The target is inositol monophosphatase from Bartonella washoeensis, possibly a single domain of it: MIENNKKKQYLHLVFGGELKNLNSNQFRNPDDLDVVGIFADYQSAHEAWQAKAQSSVDNALQRYYIVDLHQFLDPETGDAE

The starting nanobody, numbered sequentially along its chain: EVQLVESGGGLVQPGGSLRLSCAASGSISFTLLEAWYRQAPGKGRELVAGIFNGVLTWYADSVKGRFTISRDNAKNTLYLQMNSLRPEDTAVYYCAFTDWDPGDPDTERYWGQGTLVTVSS

Backbone model:
Amino acid sequence: MIENNKKKQYLHLVFGGELKNLNSNQFRNPDDLDVVGIFADYQSAHEAWQAKAQSSVDNALQRYYIVDLHQFLDPETGDAE
Amino acid sequence: EVQLVESGGGLVQPGGSLRLSCAASGSISFTLLEAWYRQAPGKGRELVAGIFNGVLTWYADSVKGRFTISRDNAKNTLYLQMNSLRPEDTAVYYCAFTDWDPGDPDTERYWGQGTLVTVSS
Repeated sequence: MIENNKKKQYLHLVFGGELKNLNSNQFRNPDDLDVVGIFADYQSAHEAWQAKAQSSVDNALQRYYIVDLHQFLDPETGDAE
Repeated sequence: EVQLVESGGGLVQPGGSLRLSCAASGSISFTLLEAWYRQAPGKGRELVAGIFNGVLTWYADSVKGRFTISRDNAKNTLYLQMNSLRPEDTAVYYCAFTDWDPGDPDTERYWGQGTLVTVSS
């Protein structure tokens, strides 16, 4: 059997920013986001996220997220929901 | 709804350069990922380059050092500068925008119609 030697990449983006208000899912200034990094394993991403979330606990509008980027890098999953 | 229109494709000799443009129209509140894909005849679509939130770029190994993705926020336009082109870069190139919302799990992805790039001596 011959398969395309396509290596799946698991990439976890960690970033954050200040929301416009507590009821918004829009960032106050998208040009002022804190892009923490891309991590190959979830545990590393979670640790980075947790450190940033804890360091910003005094600002309820500052939010951090982990976004799985692998669906955008894998053509087999890039056309699916 | 968002419409994407690619332009800038054409016929170019090996070693040449092209700059692809992807103009977005419509209302976009927050775009997490903007990317270029390509599809060569008889092959599957592959990711070529991506830019995350306007700042973090990623490139496929086959184009690193030759292609540069960039964005002009004022024009709402995504670019792909392609230098040192090779016959293997011949493909239909598509742009894609991903509208991501932390409060809504339904991620929307928008595609253009594609622009043909032919690299031939």

All structures and binding outcomes here were computed, not measured.

## Trial 1

With L32Y in CDR1 and N53T in CDR2, computed binding went down. The binder's L32 had rested against target L13 and F15, and its N53 against target L33. Tyrosine may have been too bulky for that hydrophobic patch, but the variant could not be placed reliably, so neither change could be singled out.

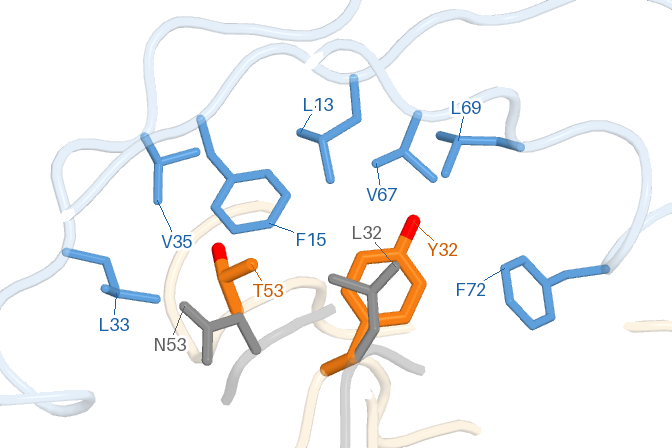
L32Y and N53T near target L13, F15 and L33, with old side chains gray, new ones orange and target residues blue. Dashes in these pictures mark polar contacts in a single prediction; only those that persist from model to model count as bonds in the text.

## Trial 2

N53Y and L56W in CDR2, with G103Y in CDR3, lowered computed binding. Large rings replaced the asparagine beside target L33, the leucine on target V35 and I38, and a glycine that grazed target N25. Crowding was plausible, though no dependable pose emerged to show it.

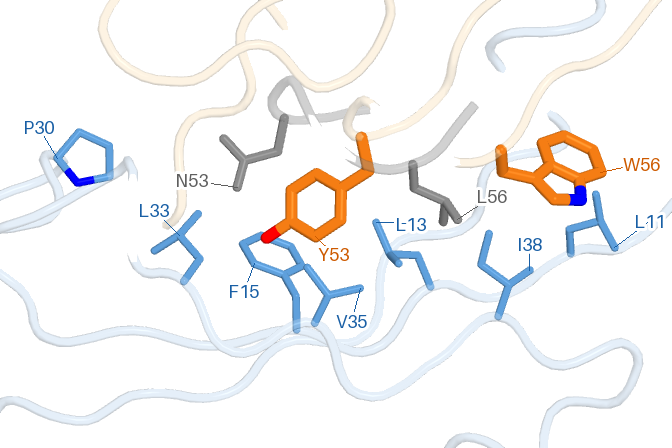
N53Y and L56W beside target L33, V35 and I38.

## Trial 3

L32S and N53D came with R109Q in CDR3, and computed binding fell. Serine removed most of the side chain covering target L13 and F15, aspartate brought a charge to the position beside target L33, and glutamine shortened the residue that had lain along target F72 and G78. The pose was too uncertain to reveal new contacts.

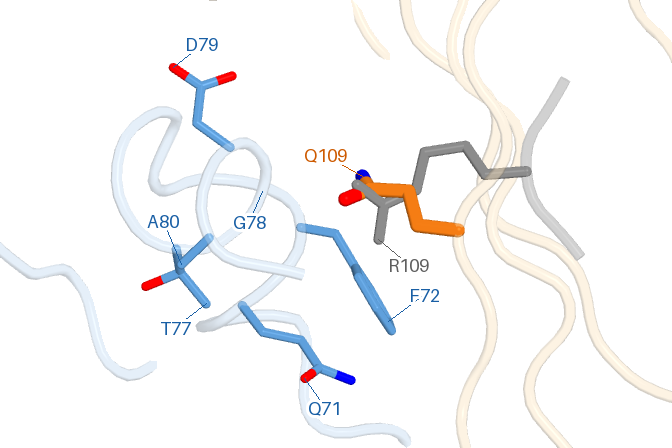
R109Q near target F72, G78 and D79.

## Trial 4

Computed binding under F30Y, N53Q and P102K went down. In the running best, still the starting design, CDR1's F30 met target F27 and L33, and CDR3's P102 met target N25 and Y65. An added hydroxyl or a flexible, charged lysine could have suited those sites poorly, but again the placement was unreliable.

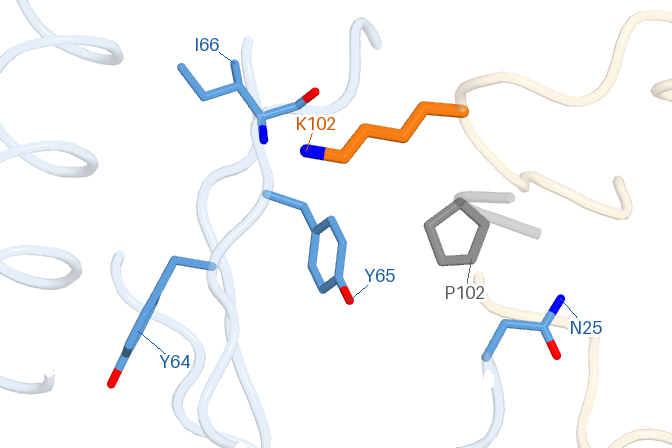
P102K near target N25 and Y65, with the variant laid onto the earlier design's pose.

## Trial 5

F52M in CDR2, with W100F and P102F in CDR3, sent computed binding down. The binder's F52 had contacted target L69, and its W100 had covered target F15, Y65 and V67. Replacing the proline may have loosened CDR3, although without a credible pose the cause remained open.

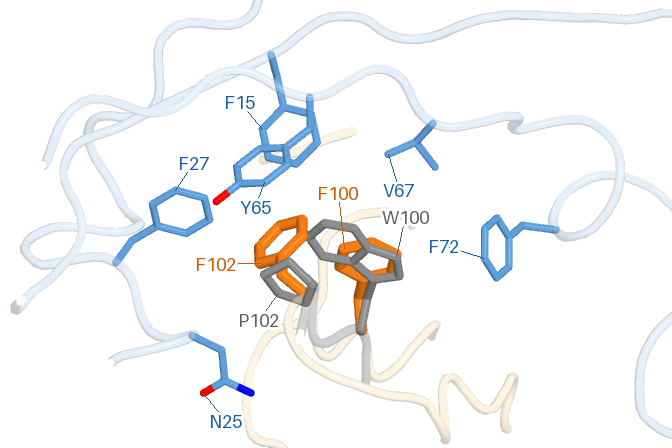
P102F and W100F near target F15, N25, Y65 and V67.

## Trial 6

The CDR3 pair D101E and R109Q left computed binding about level. Glutamate only brushed target N25, where aspartate had sat closer, and glutamine kept target F72 while giving up G78. The arginine's charge seemed dispensable in this pose, making R109Q an unlikely sole cause of the drop in trial 3.

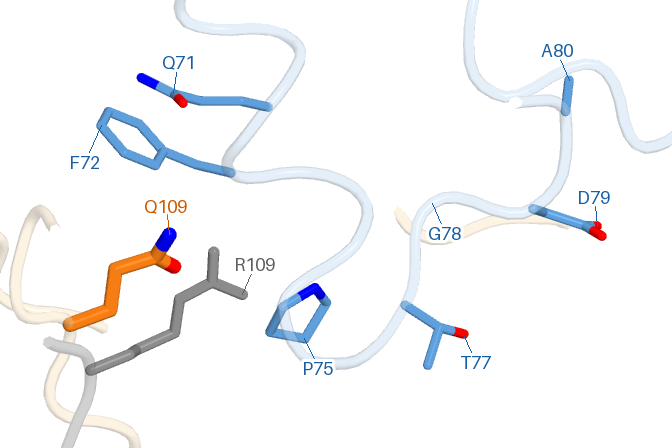
R109Q beside target F72, T77 and G78.

## Trial 7

With W100F and P105Q, both in CDR3, computed binding went up sharply. The smaller ring kept target F15 and Y65 but left V67, while glutamine reached target Y65 from a position that had made no steady contact.

The pose shifted too. The binder's P102 gained target Q26 and a backbone hydrogen bond to target Y65, its W58 took over target L69 from F52, and its V55 left target V35. CDR3 may have seated better around the target tyrosine, though the credit could not be divided. Both changes entered the running best.

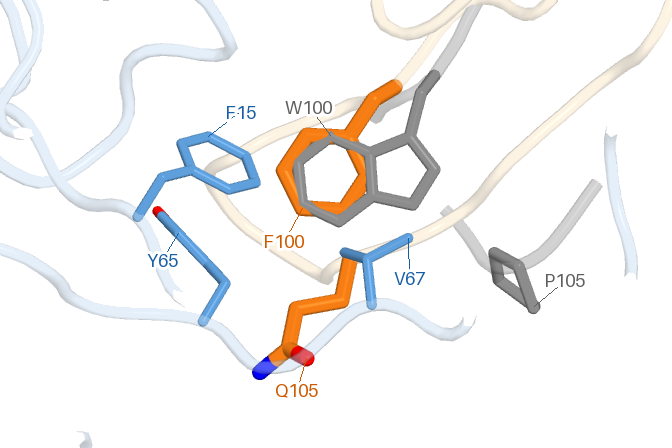
W100F and P105Q with target F15, Y65 and V67.

## Trial 8

P102I and R109V brought computed binding down. Isoleucine retained target L19, N25, Q26 and F27 but lost Y65, including the backbone hydrogen bond. Valine still touched target F72 but could not reproduce the arginine's hydrogen bond to its backbone. The pose moved, and either lost bond could have contributed.

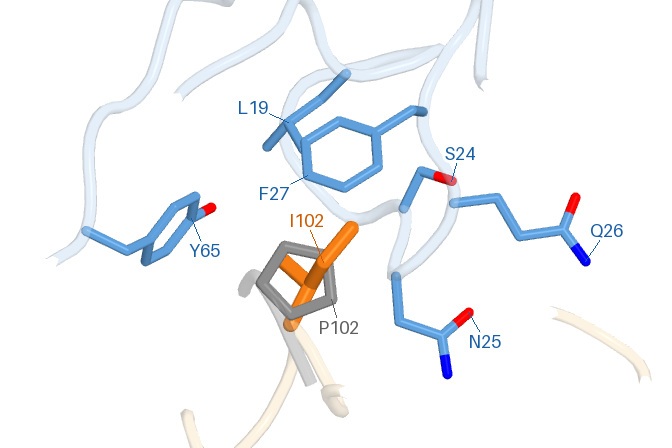
P102I among target L19, N25, F27 and Y65.

## Trial 9

After S29P and L33R in CDR1 and R109Y in CDR3, computed binding dropped steeply. Proline removed the serine that hydrogen-bonded to target N25, and tyrosine replaced the arginine bonded to target F72. The binder's L33 had nestled against target F72 and L73, where burying a charge would probably be costly. No trustworthy pose was available to check this.

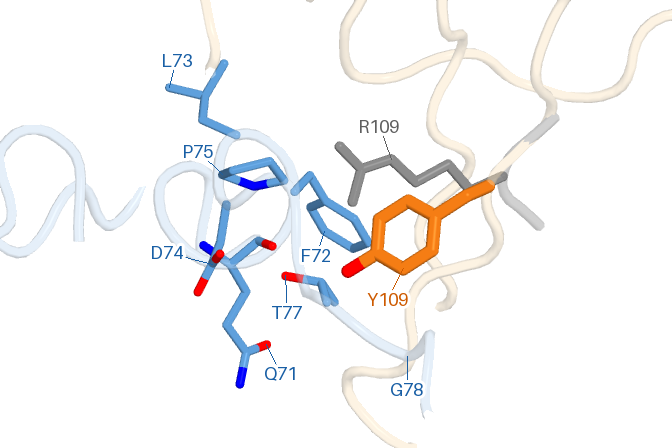
R109Y near target F72, L73 and D74, with the variant laid onto the earlier design's pose.

## Trial 10

N53L and T57I in CDR2, with D101N in CDR3, made little difference to computed binding. Asparagine 53 had only skimmed target P30 and V35, whereas leucine settled onto hydrophobic L13, F15 and V35. Meanwhile the binder's L32 lost target F15 and V67, and its F52 traded target L13 for L69, so gains and losses may have cancelled. Position 57 stayed off the target, and position 101 loosened from target N25. None of the changes was kept.

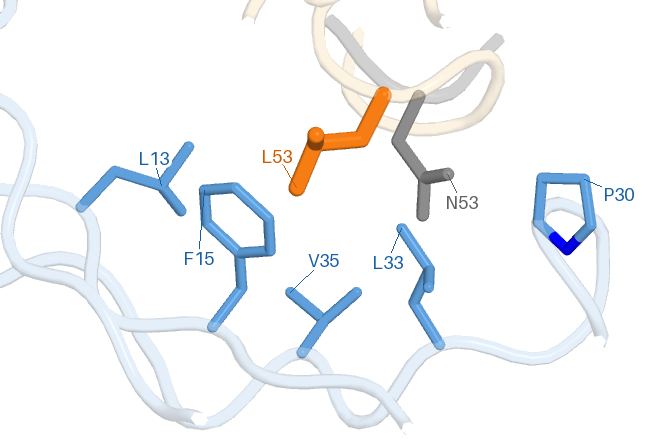
N53L against target L13, F15 and V35.

## Trial 11

L33V in CDR1, G54H in CDR2 and G103L in CDR3 raised computed binding, and all joined the running best. Glycine 103 had made only glancing contacts, but leucine lay along the target loop at N23, S24 and N25. That added surface was a plausible source of the gain, though it was not isolated. Valine kept target F72 without reaching L73, histidine just reached target D31, and the binder's D101 eased away from target N25.

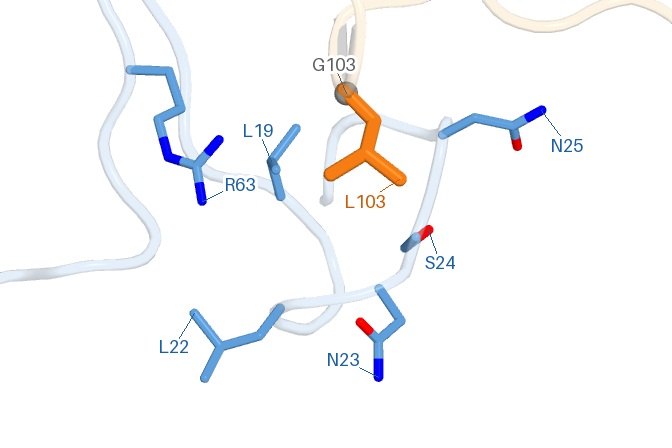
G103L along target N23, S24 and N25.

## Trial 12

For F30N in CDR1 and D106G in CDR3, computed binding went down. The phenylalanine had filled a hydrophobic site formed by target F15, F27, P30 and L33. Asparagine stayed against F27 and hydrogen-bonded to the backbone of target N25 and F27, but left the rest uncovered, and the binder's I28 and S29 lost their hydrogen bonds. The new polar contacts apparently did not compensate. Position 106 had no steady contact either way, although glycine could have made its loop more flexible.

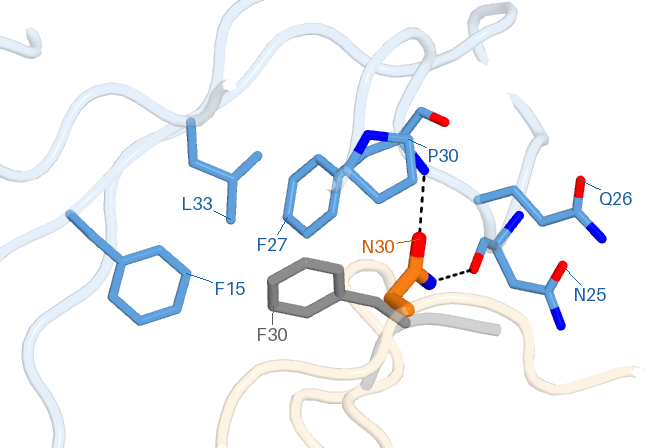
F30N among target F15, N25, F27, P30 and L33.

## Trial 13

Combining F52A and N53L in CDR2 with D101E in CDR3 moved computed binding up. Alanine largely vacated target L13, F15 and V35, and leucine 53 took over that same patch. The binder's H54 gained a hydrogen bond to target D31, its framework R71 formed a salt bridge with that aspartate, and E101 settled against target N25.

N53L and D101E had each appeared in a neutral trial with F52 still present. Removing the ring may have let the leucine and its neighbours fit better, though the background had also changed. All three were carried into the running best.

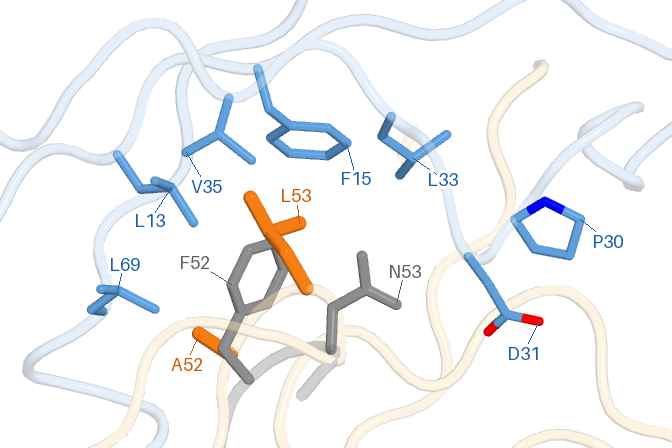
N53L and F52A near target L13, F15, D31 and V35.

## Trial 14

I28Y in CDR1, with F100I and L103I in CDR3, took computed binding down. Isoleucine 100 lost the ring's contacts with target F15, F27 and Y65 and merely grazed V67, suggesting that this aromatic cluster favored an aromatic partner. Position 28 also lost its backbone hydrogen bond to target Q26, and the binder's R71 lost its salt bridge. Isoleucine 103 preserved the leucine's contacts.

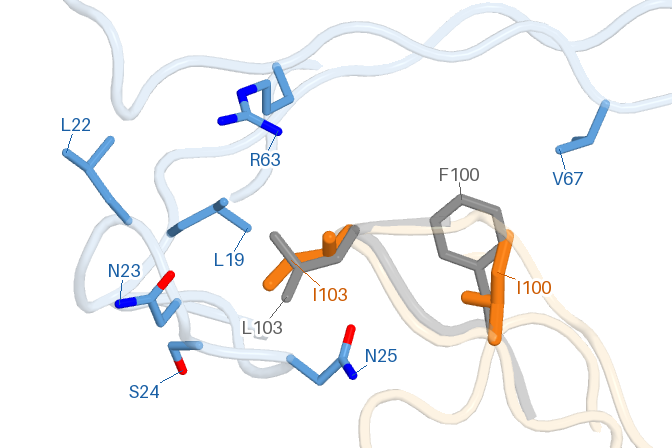
L103I and F100I with target N23, S24, N25 and V67.

## Trial 15

Computed binding with V33L, L103G and R109K declined. The binder's position 33 touched target F72 as either valine or leucine. Glycine 103 hydrogen-bonded to target S24 and N25 through its backbone, but had no side chain to cover that loop. Lysine lost the arginine's hydrogen bonds to the backbone of target F72 and D74, so in this pose a positive charge alone seemed insufficient.

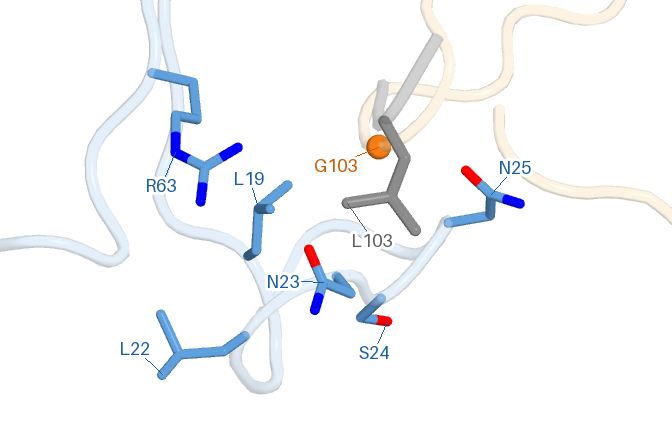
L103G beside target N23, S24 and N25.

## Trial 16

L53F, F100L and R109K together produced a large fall in computed binding. Phenylalanine 53 kept target L13 and F15 but exchanged V35 for L33, and the binder's H54, R71 and framework N73 all lost target D31, perhaps displaced by the larger ring. Leucine 100 held only target F15, and lysine again failed to make the arginine's hydrogen bonds.

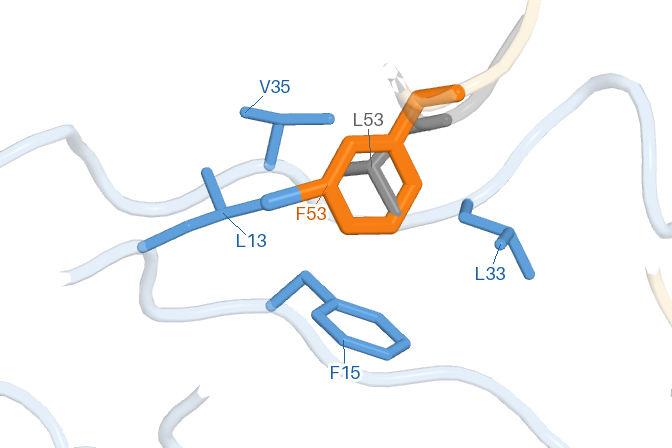
L53F near target L13, F15, L33 and V35.

## Trial 17

With A52L, F100L and L103M, computed binding went down a long way. Leucine 52 made fuller contact with target L13 and L69, and methionine 103 extended to target L19 and L22. However, leucine 100 again abandoned target F27 and Y65, while the binder's L47 lost target L73 and its N73 lost target D31. F100L, shared with trial 16, was the natural suspect, though never tested alone.

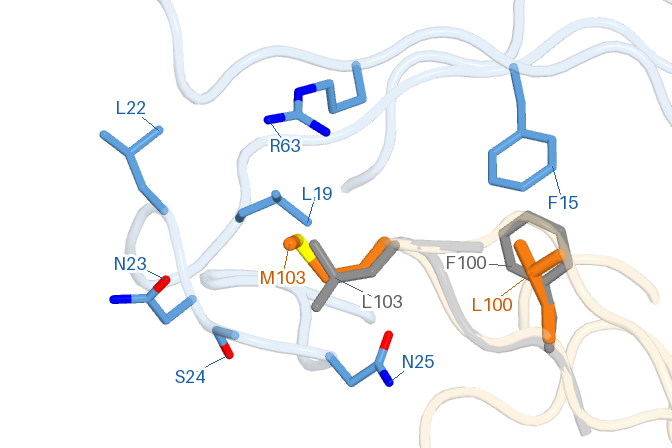
L103M and F100L with target F15, L19, L22 and N25.

## Trial 18

I28Q and F30V in CDR1, plus T107Y in CDR3, cut computed binding heavily. Glutamine lost the backbone hydrogen bond to target Q26. Valine still met target F27, P30 and L33, presumably with less surface than the ring, and tyrosine added target V67 to the existing F72 contact. The binder's Y37 and H54 lost hydrogen bonds to target L73 and D31, hinting at a wider disturbance.

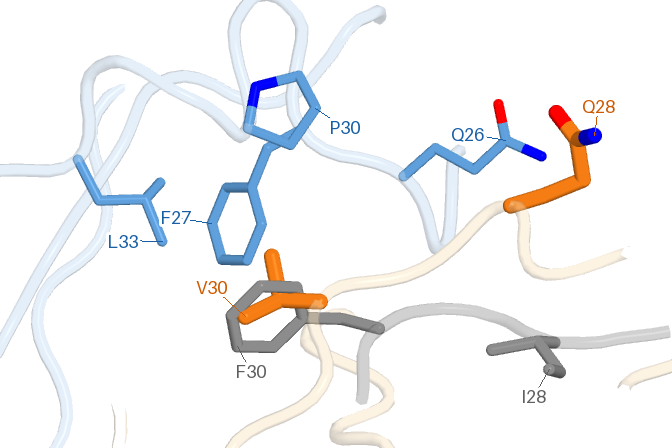
F30V and I28Q near target Q26, F27, P30 and L33.

## Trial 19

Under I28L, P102V and L103I, computed binding went down markedly. Leucine 28 kept its backbone bond to target Q26. Valine 102 lost target L19 and traded the backbone hydrogen bond to target Y65 for one to N25, while isoleucine 103 lost target N23. The binder's F100 also slipped from target F27 toward V67, consistent with proline having held CDR3 in shape.

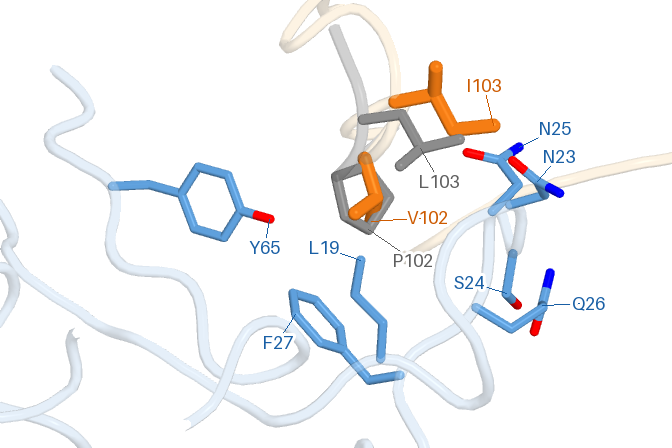
P102V and L103I near target L19, N23, N25 and Y65.

## The overall best design

The best design came from trial 13, with computed binding far above the start. It carried L33V, F52A, N53L, G54H, W100F, D101E, G103L and P105Q, and its interface was predicted with confidence.

Its sequence: EVQLVESGGGLVQPGGSLRLSCAASGSISFTLVEAWYRQAPGKGRELVAGIALHVLTWYADSVKGRFTISRDNAKNTLYLQMNSLRPEDTAVYYCAFTDFEPLDQDTERYWGQGTLVTVSS

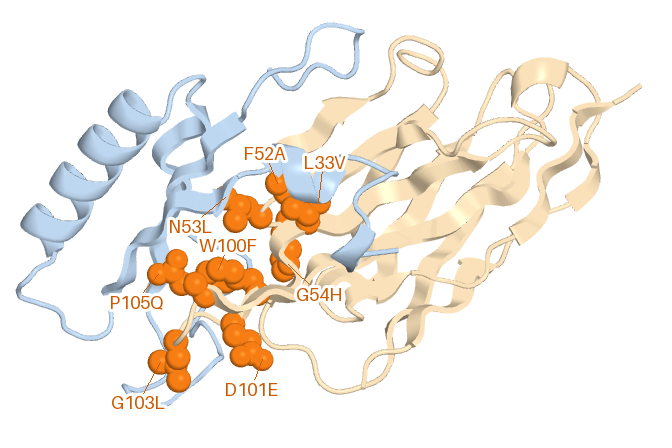
The whole final complex, with the target pale blue, the binder pale orange and side chains that differ from the start as orange spheres.

## What this target wants

The predictions favor hydrophobic side chains of well-matched size, although every trial combined changes and individual preferences remain inferences. In CDR3, they favor F100 against target F15, F27 and Y65, a rigid P102 with its backbone bonded to target Y65, and Q105 beside that tyrosine. Leucine at 103 covers the target loop from N23 to N25.

In CDR1, they favor F30 against target F27, P30 and L33, with nonpolar L32 and V33 meeting target F72. In CDR2, leucine at 53 suits target L13, F15 and V35 when paired with a small residue at 52, while L56 and W58 cover target I38 and L73. The polar anchors are the binder's H54 and R71 on target D31, and its Y37 and R109 on the target backbone from F72 to D74.

The predictions argue against an aliphatic residue at 100, replacing P102 or F30, a large ring at 53, and a charge at 33. Extra contacts at one position often came with lower computed binding when the aromatic contacts or polar anchors were lost elsewhere.